A glutamate on one of the target's helices sits beside a beta strand, and the starting nanobody reaches for it with both arginine and tyrosine. Our target is an HK97 gp10 family phage protein from Bacillota. Every structure and outcome here is a computational prediction, and none comes from an assay.

The target: MSRLQIVVQSEIDKIKNQLPDRAIRVSNVLRDSVFHVMAGGGVSAPYEPPGVRTGYYRNSFVPSAESSGNNHISRVSSDCFYGDYLEGGTSKMEPRPHCERIAEDALLQAISIYSEPYI

The starting nanobody: QVQLQESGGGLVQAGGSLRLSCTTSGLTYRIRVGSWFRQAPGEEREFVGAITARRGKTDYADSVKGRFTISRDNAKNTFYLQMNSLKTEDTAVYYCAAYVRVSETDFVYKVYWGQGTQVTVSS

The predicted pose of the binder on its target:
């Protein structure tokens, strides 16, 4: 049960033996992008990604992948209860948006992975 | 829903240059990454390069680095592929594609494809 998820979905017309493995690799790219985007120390400025204090929130992101027919889903999810508040802010706190930046960073690599030659 | 249409393909001599355009329409503000692919006859579709919509970060296939440049013009809802120093092996149908955020509330992204434009590089 995850409060916050980033999901990349790919539809590929041809069935390849390596497609489930590529979805797993993309899920790990999503997790790597979490660390890439949330790399600053201390409290970040409003509208910048959250800073890292203990690493608890950043470490809470878990990669997963699933495949069904031609549909391949790569996901990174966090159960951290305050993740939504960081992303969207509250009445008392300006937001620290990070999920779209994580997705954009990961999507560049995801395209490359799905473009590798198949054996 | 986002629609993509490529233009600018044609016949060009080796060593020449060509610029492809990918014109987007629909919910274009949802586009997060624009990209180019190509497919030669009898081959699998090959990644050429990509650009992020907001920050302009780019990535390229090794085979085109230094020769091809992706750029964007958000005011025109268009992204471009500038192809320089063209080689006969660059002959292919070129497709643009976009990763689009498909939910207003969730971070879910799907790819949409254009119809393709032919580029032929003569020796």
């Amino acid at each position: 049960m995850s409060r916050l998820q980033i999901v990349v979905q790919s539809e590929i017309d041809k069935i390849k033996n390596q497609l489930p493995d590529r979805a797993i690799r993309v899920s790990n790219v999503l997790r790597d992008s979490v660390f890439h985007v949330m790399a600053g120390g201390g409290v970040s400025a409003p509208y910048e990604p959250p800073g890292v204090r203990t690493g608890y929130y950043r470490n809470s992101f878990v990669p997963s992948a699933e495949s069904s027919g031609n549909n391949h889903i790569s996901r990174v999810s966090s159960d951290c209860f305050y993740g939504d508040y960081l992303e969207g802010g509250t009445s008392k706190m300006e937001p620290r948006p990070h999920c779209e930046r994580i997705a954009e960073d990961a999507l560049l690599q995801a395209i490359s992975i799905y473009s590798e030659p198949y054996i | 829903q986002v629609q993509l249409q490529e233009s600018g393909g044609g016949l060009v001599q080796a060593g020449g240059s060509l610029r492809l355009s990918c014109t987007t329409s629909g919910l274009t503000y949802r586009i997060r990454v624009g990209s180019w692919f190509r497919q030669a006859p009898g081959e699998e579709r090959e990644f050429v390069g990509a650009i992020t919509a907001r920050r302009g970060k780019t990535d390229y296939a090794d085979s085109v680095k230094g020769r091809f440049t992706i750029s964007r013009d958000n005011a025109k809802n268009t992204f471009y592929l500038q192809m320089n120093s063209l080689k006969t092996e660059d002959t292919a149908v070129y497709y643009c594609a976009a990763y689009v955020r498909v939910s207003e509330t969730d971070f879910v992204y799907k790819v949409y494809w254009g119809q393709g434009t032919q580029v032929t590089v003569s020796s």

That glutamate is the target's E100. We number each chain sequentially, without an antibody numbering scheme, and all mutations are in the binder.

## Mutant 1: position 107

We begin in CDR3 with F to Y at position 107. The phenylalanine rests against the target's L4, I6, E87, C99 and E100, and its backbone pairs with V7. Following this mutation, the binder is predicted to bind about as strongly as before. Tyrosine gives up L4 and hydrogen-bonds to E87, apparently an even trade. We keep the starting design.

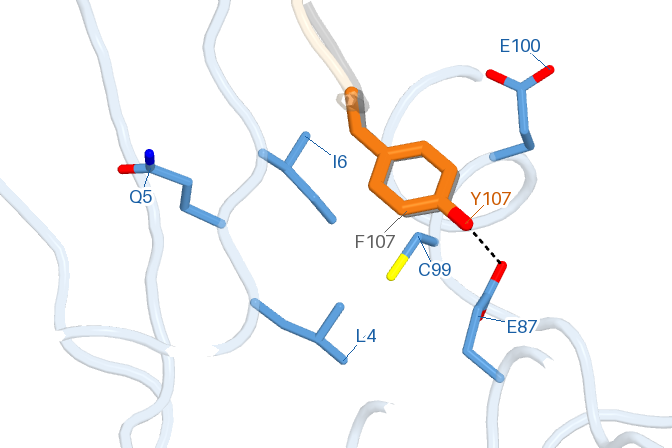
F to Y at position 107 near the target's I6, E87, C99 and E100, with the old side chain gray, the new one orange and target residues blue. Here and below, any dashes link polar atoms that lie close in one sampled model; some don't hold up in repeat predictions, and the text doesn't count them.

## Mutant 2: position 59

Next is D to E at position 59, where a CDR2 aspartate grazes the target's L108. Per the model, this probably does not alter affinity. The longer acid also just brushes that leucine, which offers its charge no partner. We leave it behind.

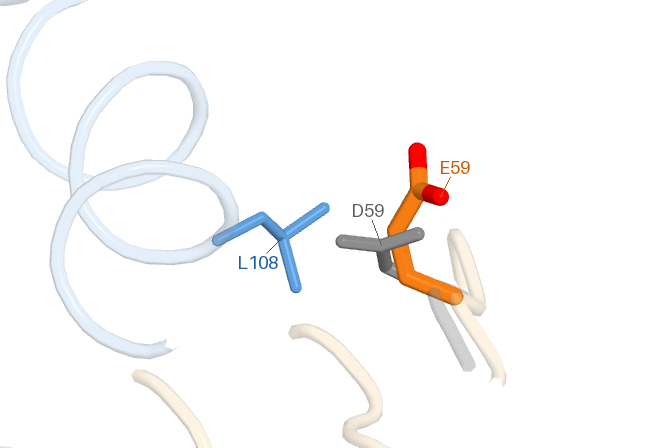
D to E at position 59, beside the target's L108.

## Mutant 3: position 35

In CDR1, consider S to T at position 35, a serine just within reach of the target's I111. What is modeled here appears to leave binding unaffected. Threonine settles against I111, but an extra methyl seems too little to matter. Serine stays.

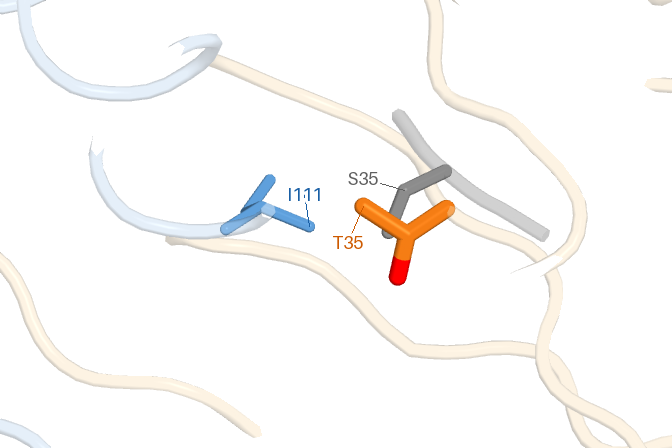
S to T at position 35, beside the target's I111.

## Mutant 4: position 55

Now take R to W at position 55, a CDR2 arginine close to the like charge of the target's R101. As for predicted binding, it ends up about where it was. Tryptophan lies against the target's R101 and E104, and the binder's K110 gains a salt bridge to E11. The contacts don't explain why this brings no benefit, and we keep arginine.

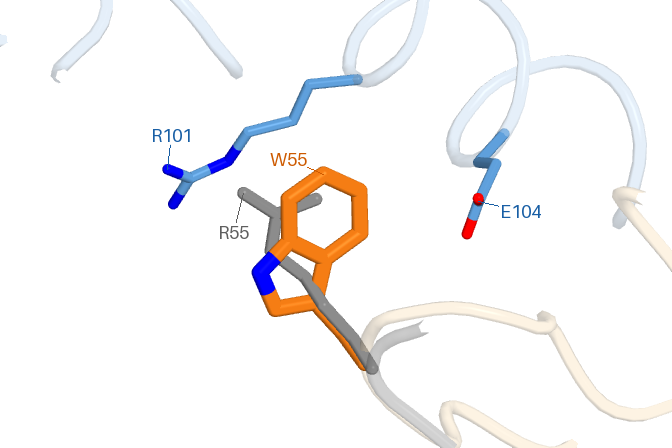
R to W at position 55, with the target's R101 and E104.

## Mutant 5: position 109

Back in CDR3, we have Y to L at position 109. This tyrosine pairs its backbone with the target's V7 and Q9, hydrogen-bonds to E100, and leans on A103 and L107. Following the mutation, predicted binding is far weaker. Leucine retains only L107, and the backbone pairing here disappears. The ring probably anchors the loop between strand and helix, so it stays.

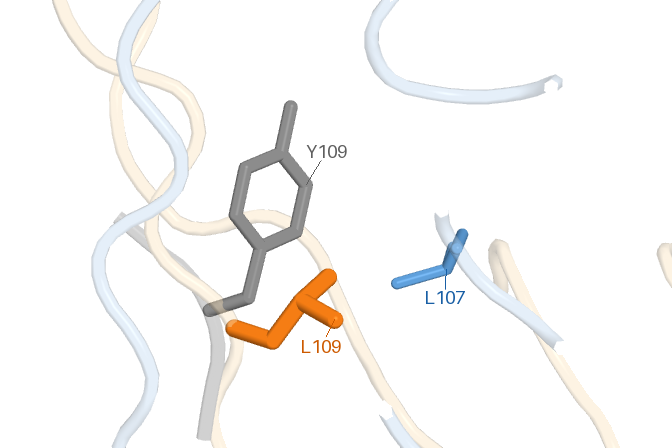
Y to L at position 109 by the target's L107, with the old binder laid onto the new pose.

## Mutant 6: position 99

Also in CDR3 is Y to S at position 99, whose ring covers the target's V8, L107 and I111. Per the model, affinity probably changes little. Serine holds only L107, but the binder's V33 picks up E104 and L108, and its F37 reaches S112, which may compensate. We retain tyrosine.

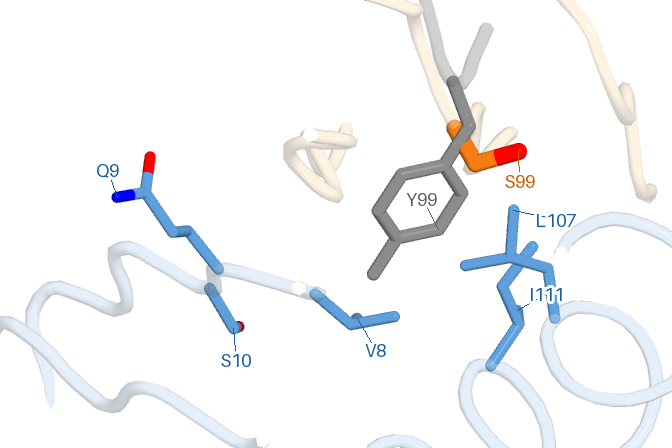
Y to S at position 99, near the target's V8, L107 and I111.

## Mutant 7: position 109

Here we have Y to E at position 109, replacing the ring that spans the target's strand and helix. In the model, this appears to impair binding severely. No reliable pose emerges, so we cannot read new contacts. As with leucine the ring is gone, and an acid near the target's E100 may add repulsion. We discard it.

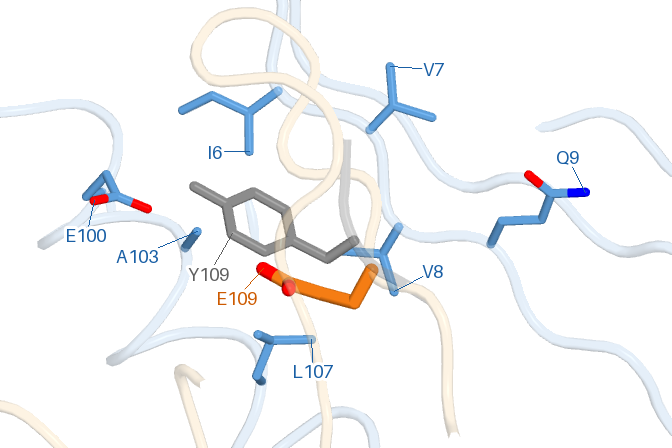
Y to E at position 109, laid onto the earlier pose near the target's V7, Q9, E100, A103 and L107.

## Mutant 8: position 107

Consider F to L at position 107, where the ring lies among the target's I6, E87, C99 and E100. As for this mutation, the binder is expected to bind worse. Leucine meets V76, C99 and I102, and its backbone pairs with V76 instead of V7. Since tyrosine is tolerated, an aromatic ring probably holds the loop in place. Phenylalanine stays.

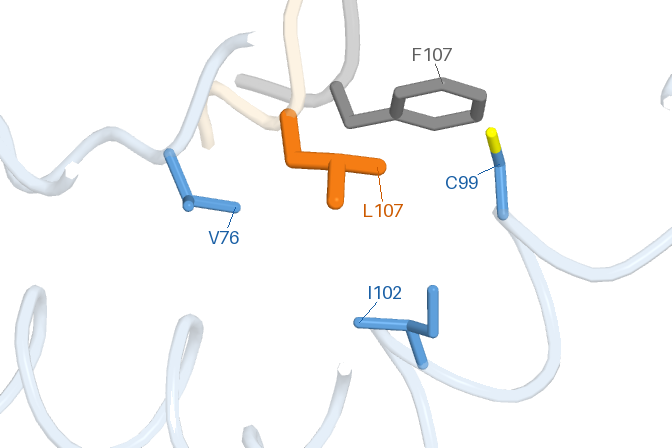
F to L at position 107 by the target's V76, C99 and I102, with the old binder laid onto the new pose.

## Mutant 9: position 29

We turn to Y to S at position 29, a CDR1 residue with no lasting target contact. Following this mutation, computed binding is about as strong as before. Serine stays clear of the target too, which likely explains the result, although the binder's R55 gains a salt bridge to D105. The starting design remains the running best.

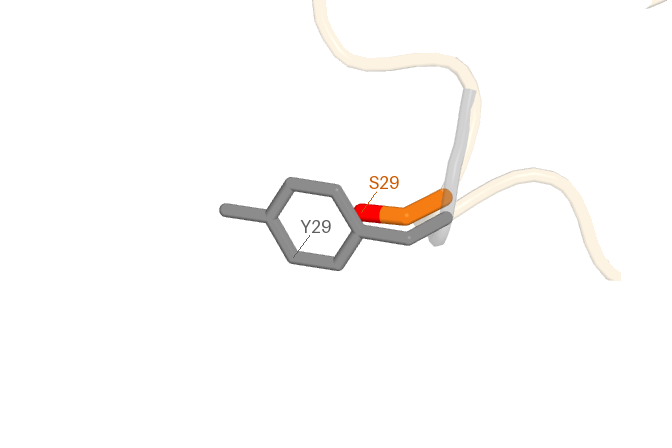
Y to S at position 29, with no target residue close enough to draw.

## Mutant 10: position 108

Next comes V to I at position 108, a CDR3 valine resting on the target's V7. Per the model, this probably boosts affinity. Isoleucine keeps that contact, while the binder's V33 reaches L108, its Y99 reaches A110, and R54 gains a backbone hydrogen bond with E104. The binder's Y109 loses its bond to E100. A larger branched side chain may seat the strand better. This becomes the running best.

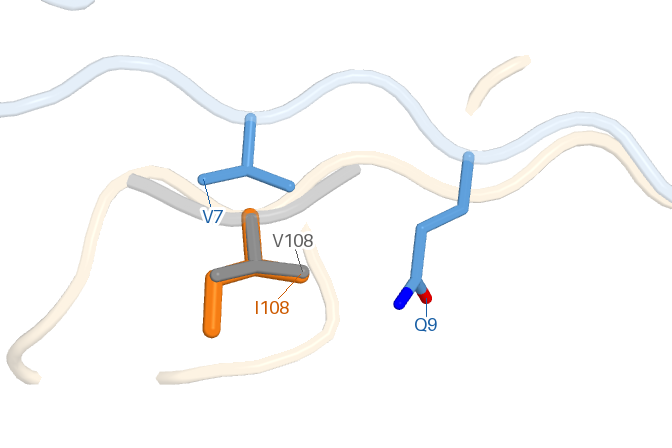
V to I at position 108, with the target's V7 and Q9.

## Mutant 11: position 101

On that design, take R to L at position 101, a CDR3 arginine salt-bridged to the target's E100. The modeled mutation appears to impair binding. Leucine hardly reaches E100, and the contacts just gained with the target's L108 and A110 slip away. Losing the charge pair is the likely cause, so arginine stays.

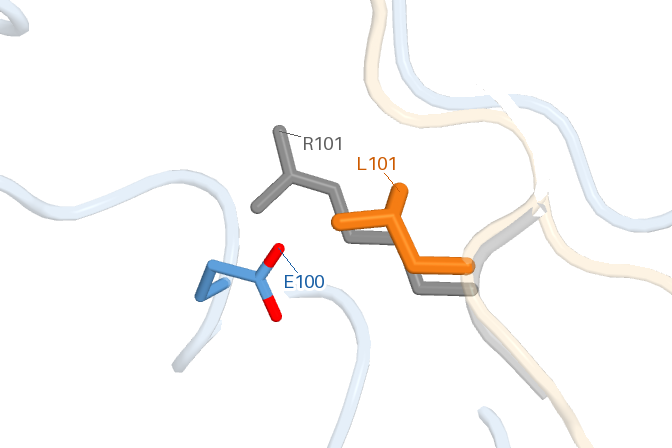
R to L at position 101, beside the target's E100.

## Mutant 12: position 111

Further along CDR3 is V to Q at position 111. Valine pairs its backbone with the target's Q9 and touches S10. As for this mutant, it ends up binding better in the prediction. Glutamine keeps the pairing, and the binder's R101 and Y109 close in on E100, restoring the tyrosine's hydrogen bond, while some CDR1 contacts fade. A polar side chain may suit this polar stretch of strand. We carry it forward.

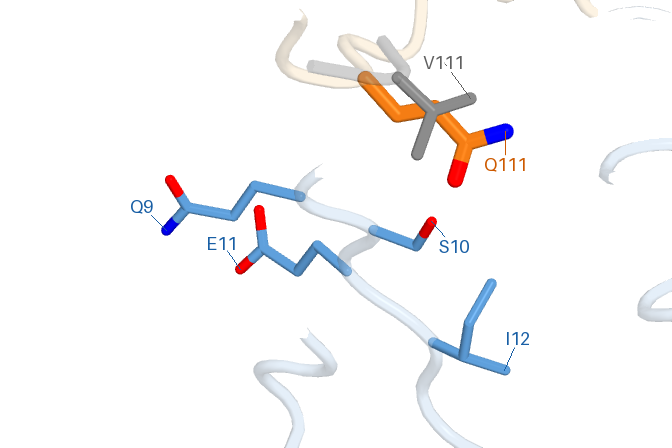
V to Q at position 111, along the target's Q9, S10, E11 and I12.

## Mutant 13: position 111

At the same spot we try Q to P at position 111, where glutamine's backbone bonds to the target's Q9. Following this mutation, the binder is predicted to bind more weakly. Proline only skims Q9 and S10. It has no backbone NH to donate, which probably breaks the pairing. We keep glutamine.

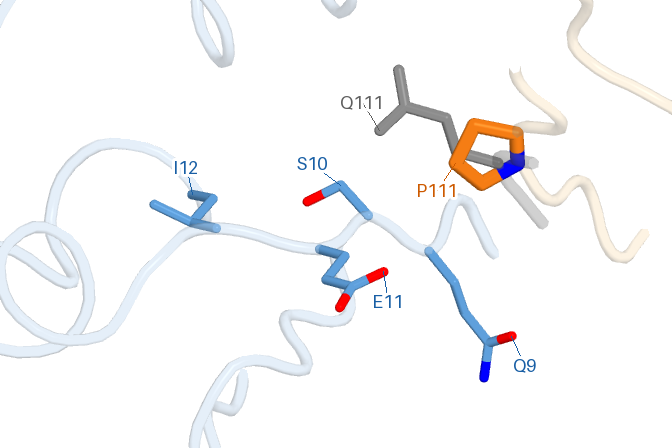
Q to P at position 111, near the target's Q9 and S10.

## Mutant 14: position 54

In CDR2 we have R to P at position 54. Arginine lies against the target's E104 and shares a backbone hydrogen bond with it. Per the model, the mutation probably raises affinity. Yet proline only brushes E104, and contacts with S115 and E100 thin out, so the contacts don't explain the gain. Perhaps proline stiffens the loop in a useful shape. This is now the running best.

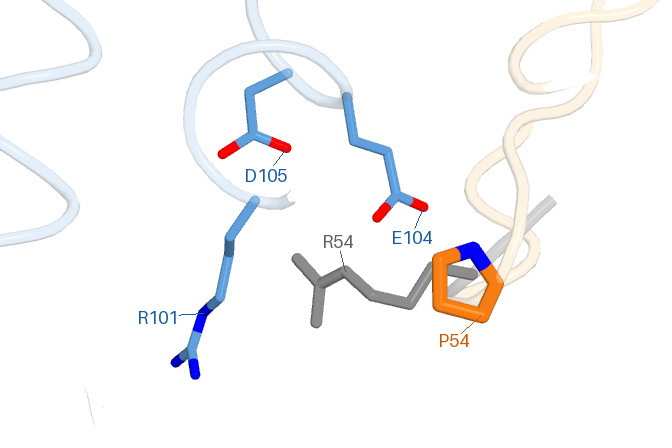
R to P at position 54, near the target's R101, E104 and D105.

## Mutant 15: position 35

Now consider S to G at position 35, where serine lightly touches the target's I111. What the model shows appears to be impaired binding. Glycine still grazes I111, but that residue trades the binder's F47 for F37. Since threonine was tolerated earlier, having a small side chain may steady this region. Serine stays.

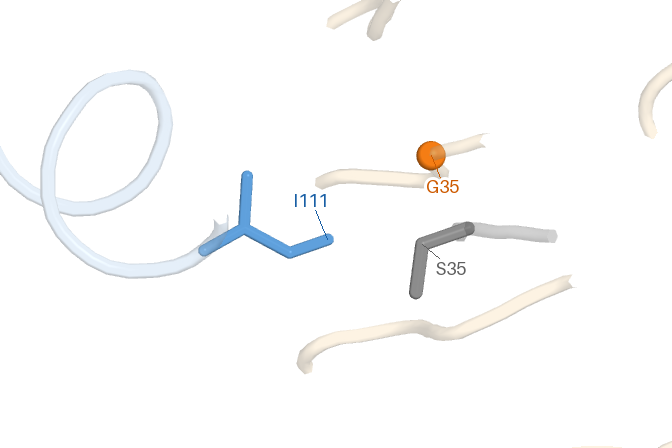
S to G at position 35, beside the target's I111.

## Mutant 16: position 99

Take Y to D at position 99. The tyrosine now covers the target's V8, S10, L107 and I111, and hydrogen-bonds to S10. As for this mutation, predicted binding ends up far worse. Aspartate keeps only L107 and I111, and the binder's V33 and F47 let go of I111. Serine was tolerated on the starting design, so charge against a hydrophobic patch is a likelier culprit than size. We keep tyrosine.

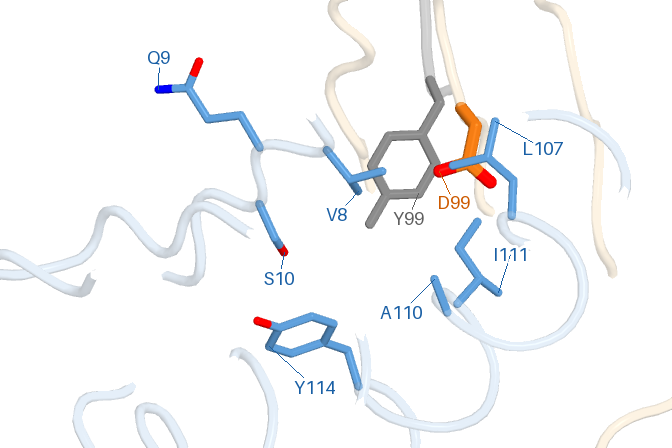
Y to D at position 99, near the target's V8, S10, L107 and I111.

## Mutant 17: position 111

We revisit Q to P at position 111, now with proline at 54. Glutamine here pairs with the target's Q9, touches S10 and hydrogen-bonds to the backbone of E11. Following the mutation, computed binding is weaker. Proline makes only glancing contact with Q9 and E11, again suggesting that strand pairing matters. Glutamine stays.

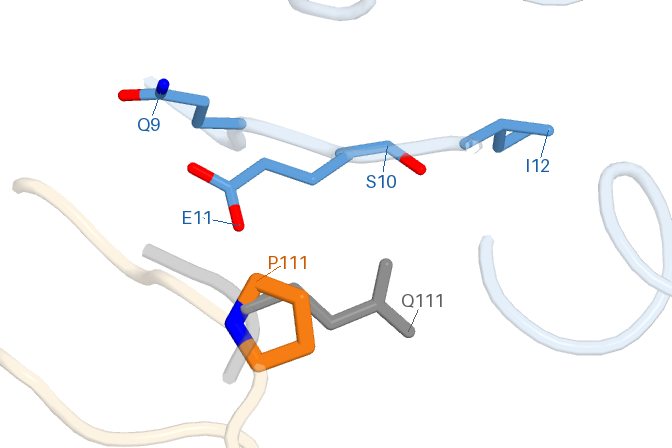
Q to P at position 111, near the target's Q9 and E11.

## What this target wants

The best design overall is mutant 14, which carries V to I at position 108, V to Q at position 111 and R to P at position 54. It is predicted to bind far better than the start, with a confidently modeled interface.

Its sequence: QVQLQESGGGLVQAGGSLRLSCTTSGLTYRIRVGSWFRQAPGEEREFVGAITAPRGKTDYADSVKGRFTISRDNAKNTFYLQMNSLKTEDTAVYYCAAYVRVSETDFIYKQYWGQGTQVTVSS

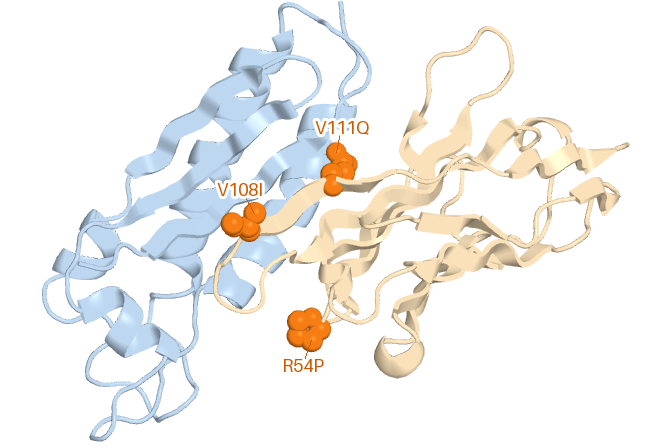
The final complex, with the target pale blue, the binder pale orange and the mutated side chains as orange spheres.

The predictions favor a CDR3 that runs along the target's strand, pairing backbones with V7 and Q9. They favor an aromatic ring at binder position 107, isoleucine at 108, tyrosine at 109 and glutamine at 111, with arginine at 101 to meet the target's E100. Around that core, they prefer an uncharged residue at 99 over the target's L107 and I111, serine or threonine at 35, and proline at 54. The mutations tried at 29, 55 and 59 make little predicted difference.

They disfavor acids at 99 or 109, leucine at 101, 107 or 109, glycine at 35, and proline at 111, where the backbone needs to pair with the target.